# Tuning a helical minibinder against a bacterial diphosphokinase

The target was 2-amino-4-hydroxy-6-hydroxymethyldihydropteridine diphosphokinase: MHQAILLLGSNIFPAENIPTAIALLQEYCHVLSLSILWETLAVGNPGPNFLNIAVLVETERESEAFKWQIIRPIEDKMGRVRTSNKNAPRTIDIDIIIWDGQVTDSHVWTWAHIALPVSALAPQLVDPATGKSLQDIARELREESRAVPHPEFFGFQ

The starting binder had 63 residues: SKEEITEAFLKIMESIFRALVRYTKDYLEKGDEGDLEAFLRVFKLFVRLFEMAIENYKKLLAQ

Predicted complex (target, then binder):
Amino acid sequence: MHQAILLLGSNIFPAENIPTAIALLQEYCHVLSLSILWETLAVGNPGPNFLNIAVLVETERESEAFKWQIIRPIEDKMGRVRTSNKNAPRTIDIDIIIWDGQVTDSHVWTWAHIALPVSALAPQLVDPATGKSLQDIARELREESRAVPHPEFFGFQ
Amino acid sequence: SKEEITEAFLKIMESIFRALVRYTKDYLEKGDEGDLEAFLRVFKLFVRLFEMAIENYKKLLAQ
Repeated sequence: MHQAILLLGSNIFPAENIPTAIALLQEYCHVLSLSILWETLAVGNPGPNFLNIAVLVETERESEAFKWQIIRPIEDKMGRVRTSNKNAPRTIDIDIIIWDGQVTDSHVWTWAHIALPVSALAPQLVDPATGKSLQDIARELREESRAVPHPEFFGFQ
Repeated sequence: SKEEITEAFLKIMESIFRALVRYTKDYLEKGDEGDLEAFLRVFKLFVRLFEMAIENYKKLLAQ
């Protein structure tokens, strides 16, 4: 059994698309915990704000198998089911951030839309480059980013 | 205001319910290939999502 912290993101109907993706994850693995939802500004381009949530899952699959057999099919299904418009933005993104306690996406240390939700699930994880905990990093990034927490959504252990 | 908090709560409940209906439709379309045990695990997750939405609504009203 492996544990992974995933980052889910959406900027199209995220209030429906995020729980839809969590349901699909629960079908193929075990959802153990959720952060609250976080709203952040769209990076780089104009567009609606992204909503992000971190999800702790348990799976028998190895990380590459999990990505190609679980994550990709969910993203594809929600793209086809969600929109017939070929110009529509992203209905769902699912990224592996931490696998078996090891960081797989180093942007967790630097980008608020990753750090804030993930820190709820792994607050004591330490960046070896700075010696800072993810909890402390997330607090600093929140001050700078003006990210908006949405505790009315989700958040369970 | 109380009215705004209640309206947001009802929209949250509707969104979670729409996601459950969407998942249920996908399950039913599988017919005999559907895995009832998996469906029930997902349904239990949705019960948790509704419970949290109610708890958060109560916390917001108490402020």

The site combined a helical surface of the target, including E16, P19, A23 and E27, with nearby K77 and a loop from P151 to F156 rich in phenylalanine. The binder's first helix made both charged and nonpolar contacts, while its second contributed mostly nonpolar ones. All structures and effects on binding described here were computed, and none was measured.

## Round 1: R18->A

R18, on the binder's first helix, rested against the target's E16. Swapping it for alanine was predicted to weaken binding greatly, and no reliable complex emerged. Alanine probably lacked both the reach and the positive charge to complement that glutamate.

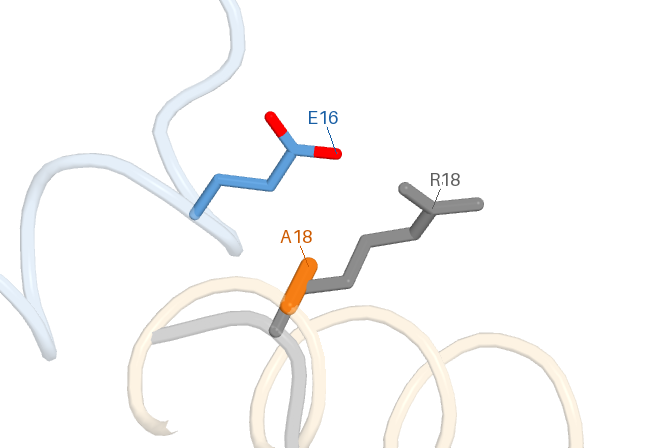
R18->A beside the target's E16, with the old side chain gray, the new one orange and target residues blue. Only one of the repeated predictions is pictured each time, with dashes for its possible hydrogen bonds; the text counts only contacts that most of the models share.

## Round 2: R22->S

The binder's R22 formed a salt bridge with the target's E16, hydrogen-bonded to N17 and touched T20, though it also lay near positively charged R82. With serine, predicted affinity fell sharply and the binder's placement became uncertain. Losing those polar bonds likely outweighed any relief from repulsion.

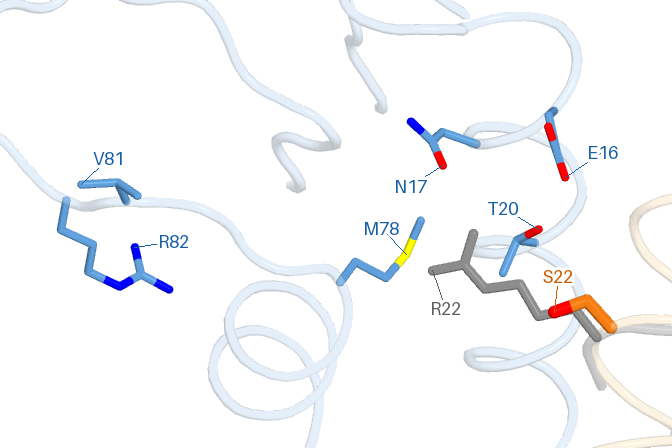
R22->S with the target's E16, N17, T20 and R82.

## Round 3: R41->N

R41, on the binder's second helix, only grazed the target's Q26 and E27. Asparagine came out far behind in the prediction, without a dependable binding mode. Such slight contact does not explain the drop, though longer-range attraction to E27 may have mattered.

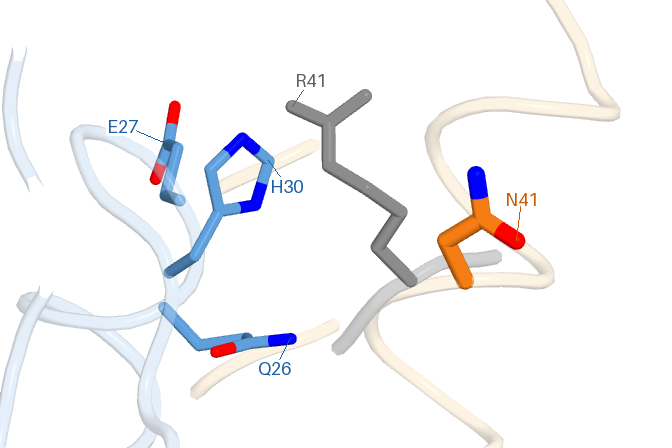
R41->N, overlaid on the earlier pose, near the target's Q26 and E27.

## Round 4: R48->N

The binder's R48, also on the second helix, lay against the target's F156. The swap was predicted to destabilize the complex severely, leaving its geometry unresolved. Arginine can cover an aromatic ring with its long chain and flat, charged tip, and asparagine may have been too short.

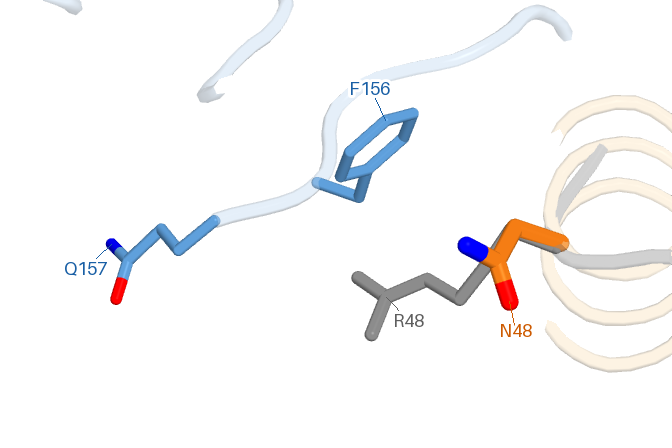
R48->N, overlaid on the earlier pose, near the target's F156.

## Round 5: Y23->F

The binder's Y23 touched the target's A23, L24 and E27, and hydrogen-bonded to E27. The predicted effect of phenylalanine was strongly negative, with no trustworthy pose. Since the swap removed only the hydroxyl, that group's hydrogen bond was probably important.

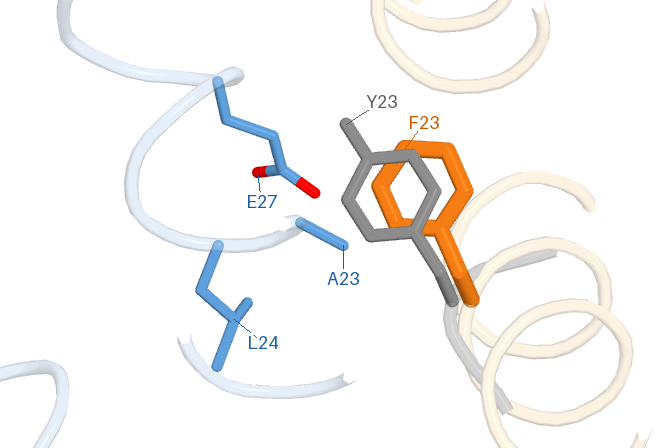
Y23->F with the target's A23, L24 and E27.

## Round 6: R48->M

This swap placed methionine where the binder's R48 met the target's F156. Predicted affinity dropped steeply, and the binder could not be placed reliably. Methionine is long and nonpolar, so together with round 4 this suggested that arginine's charge or flat tip mattered beyond length alone.

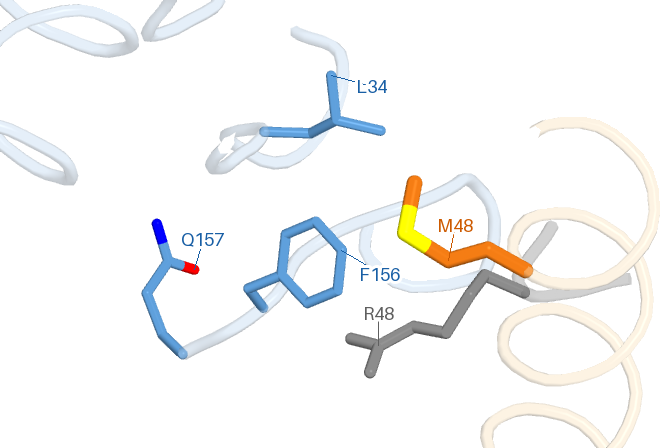
R48->M with the target's L34, F156 and Q157.

## Round 7: K30->R

K30, on the binder's first helix, formed a salt bridge with the target's E27. Arginine was predicted to strengthen binding, and the swap was carried forward in the best design so far. R30 kept the bridge, although it came near the target's like-charged K77. Its broader tip, with more hydrogen-bond donors, may have engaged the glutamate better.

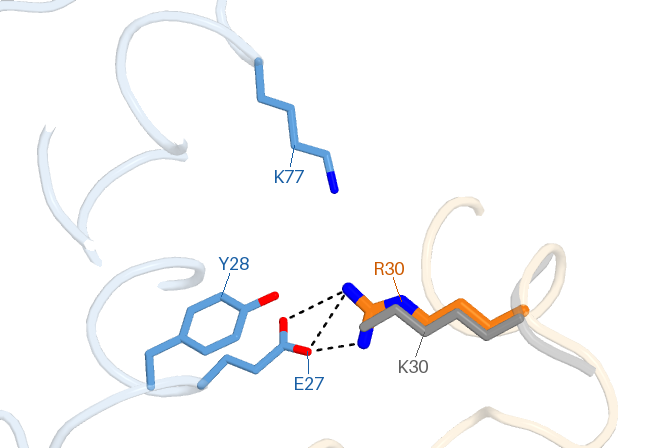
K30->R with the target's E27, Y28 and K77.

## Round 8: R22->K

Lysine replaced the binder's R22, which still engaged the target's E16, N17 and T20. The variant finished far behind the best design so far in the prediction and had no well-defined pose. Charge alone was evidently insufficient. Arginine's branched tip can bond to several partners at once, which neither lysine nor serine was likely to reproduce.

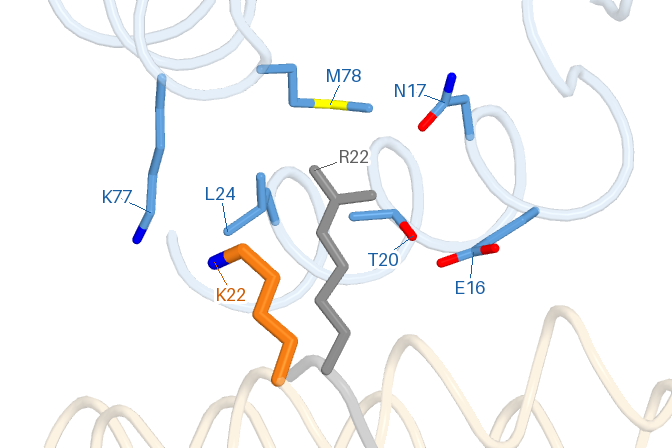
R22->K, overlaid on the earlier pose, with the target's E16, N17 and T20.

## Round 9: L49->I

L49, on the binder's second helix, nestled against the target's F154. Isoleucine was predicted to weaken binding greatly, and the arrangement of the chains was left in doubt. The two residues are equal in size, so shape was the likely cause: isoleucine branches closer to the backbone.

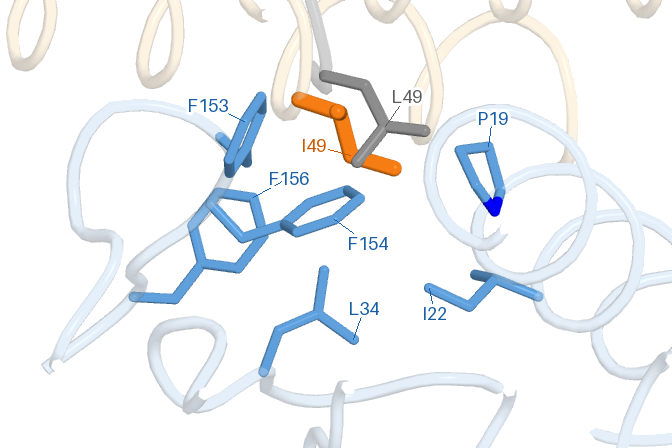
L49->I with the target's F153, F154 and F156.

## Round 10: I12->V

I12, on the binder's first helix, contacted the target's E152 and F153. With valine, predicted affinity rose, and this became the best design so far. V12 kept both partners, while the binder's M52 lost touch with the target's G155 and the binder's N56 stopped packing against E152. These contacts do not explain the gain, though a smaller side chain may have let the helix settle more comfortably.

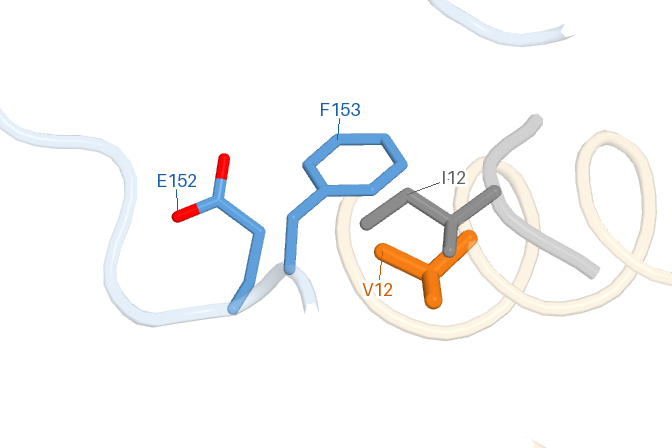
I12->V with the target's E152 and F153.

## Round 11: A19->V

The binder's A19 sat against the target's P19. Valine had a large negative predicted effect and gave no credible complex. Its extra methyl groups probably crowded a spot where the helices approached closely.

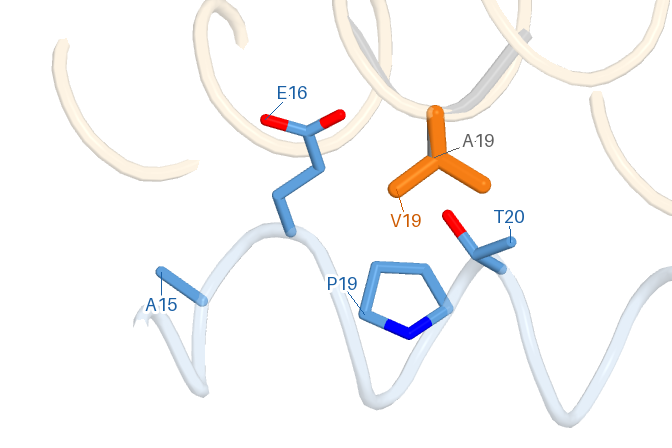
A19->V, overlaid on the earlier pose, with the target's A15, E16, P19 and T20.

## Round 12: A8->K

A8, early in the binder's first helix, scarcely reached the target's E152. Lysine was predicted to stabilize the complex and joined R30 and V12 in the best design so far. K8 lay against E152. No salt bridge was seen, but added contact and a complementary charge plausibly helped.

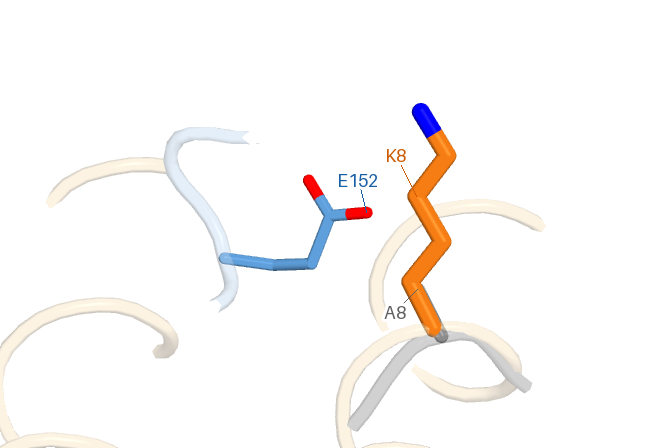
A8->K beside the target's E152.

## Round 13: D26->R

The binder's D26 had begun in a salt bridge with the target's K77 but by now only brushed it. Arginine sent predicted affinity far down, with no secure placement of the binder. A positive charge near both K77 and the binder's own R30 may have been repulsive.

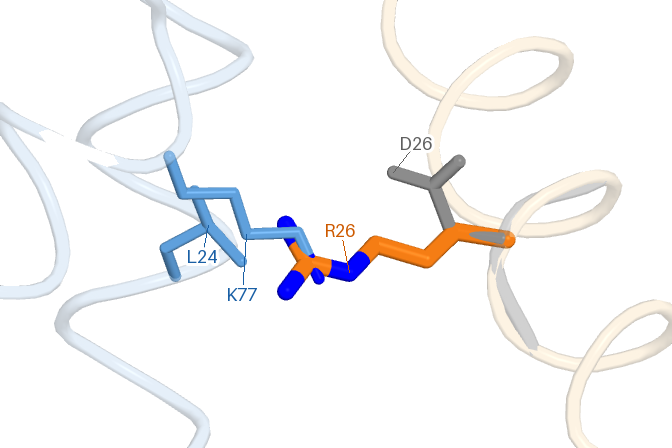
D26->R, overlaid on the earlier pose, near the target's L24 and K77.

## Round 14: I16->D

I16, on the binder's first helix, leaned on the target's F154. Aspartate was predicted to destabilize the complex badly, and no convincing pose remained. Burying a carboxylate against an aromatic ring was probably costly, as was losing the nonpolar contact.

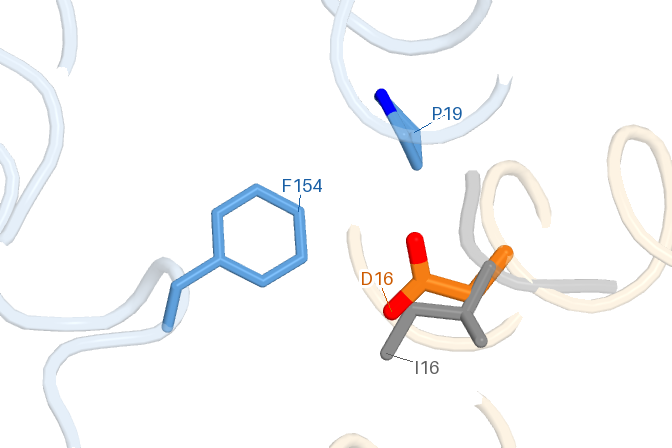
I16->D, overlaid on the earlier pose, with the target's P19 and F154.

## Round 15: A19->N

Asparagine took the place of the binder's A19, opposite the target's P19. It came out far behind in the prediction, with an uncertain binding mode. Both a polar and a nonpolar replacement had now fared poorly, pointing to lack of room as the shared cause.

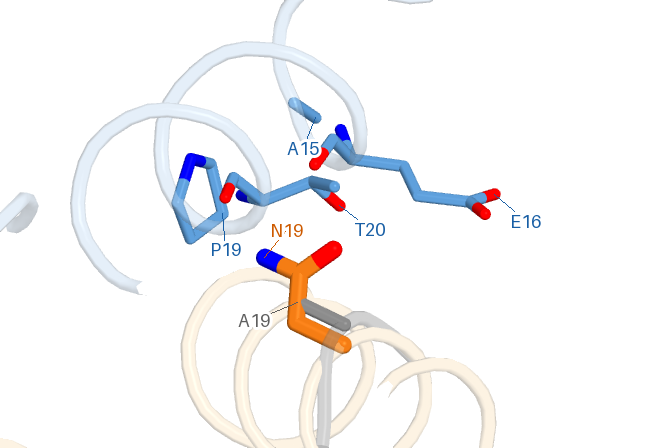
A19->N, overlaid on the earlier pose, with the target's A15, E16, P19 and T20.

## Round 16: R18->E

This swap reversed the charge of the binder's R18, which adjoined the target's E16. The predicted effect was heavily negative, and no reliable structure of the complex resulted. The glutamates likely repelled each other, but alanine's result in round 1 suggested that losing arginine was itself costly.

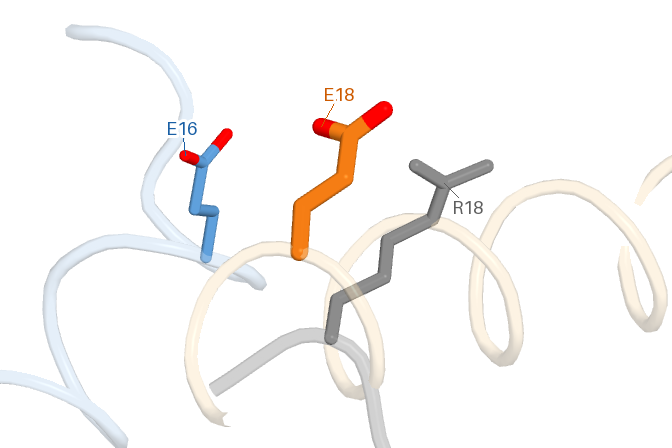
R18->E beside the target's E16.

## Round 17: D26->S

Serine replaced the binder's D26, at the edge of contact with the target's K77. Binding was predicted to weaken greatly, and the pose became doubtful. The faint contact does not account for this. Both swaps here removed a negative charge, which may have buffered the target's K77 against the binder's R30.

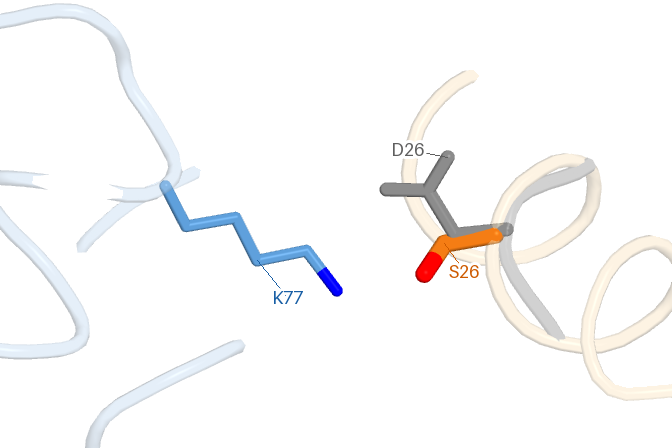
D26->S, overlaid on the earlier pose, near the target's K77.

## The resulting design

The best design overall carried A8->K/I12->V/K30->R: SKEEITEKFLKVMESIFRALVRYTKDYLERGDEGDLEAFLRVFKLFVRLFEMAIENYKKLLAQ

It came out far ahead of the starting binder in the prediction, and its interface was modelled with confidence.

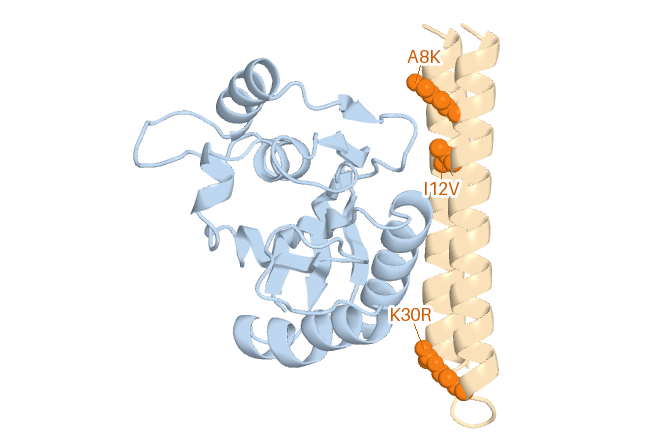
The whole final complex, with the target pale blue, the binder pale orange and the changed side chains as orange spheres.

## What this target wants from a binder

Along the target's helix, the predictions favored arginines at binder positions 18 and 22, facing E16, with R22 also bonding to N17. The target's E27 was best served by the binder's Y23 hydroxyl and by arginine rather than lysine at position 30. Opposite the target's P19, binder position 19 favored a side chain as small as alanine.

At the target's loop, the predictions favored nonpolar I16 and L49 from the binder against F154, arginine at 48 against F156, compact valine at 12 against E152 and F153, and lysine at 8 beside E152. The binder's S15, V42, L45, F46, M52, N56 and L60 also made contacts in the final model, but were never varied.

The predictions argued against adding bulk at binder position 19, burying an acid at 16, or replacing the arginines at 18, 22 and 48. They also favored keeping the binder's D26 and R41 despite their slight contacts. Even conservative swaps called for caution, since losing the hydroxyl at 23, moving a branch at 49 or substituting lysine at 22 each brought a large predicted loss of binding.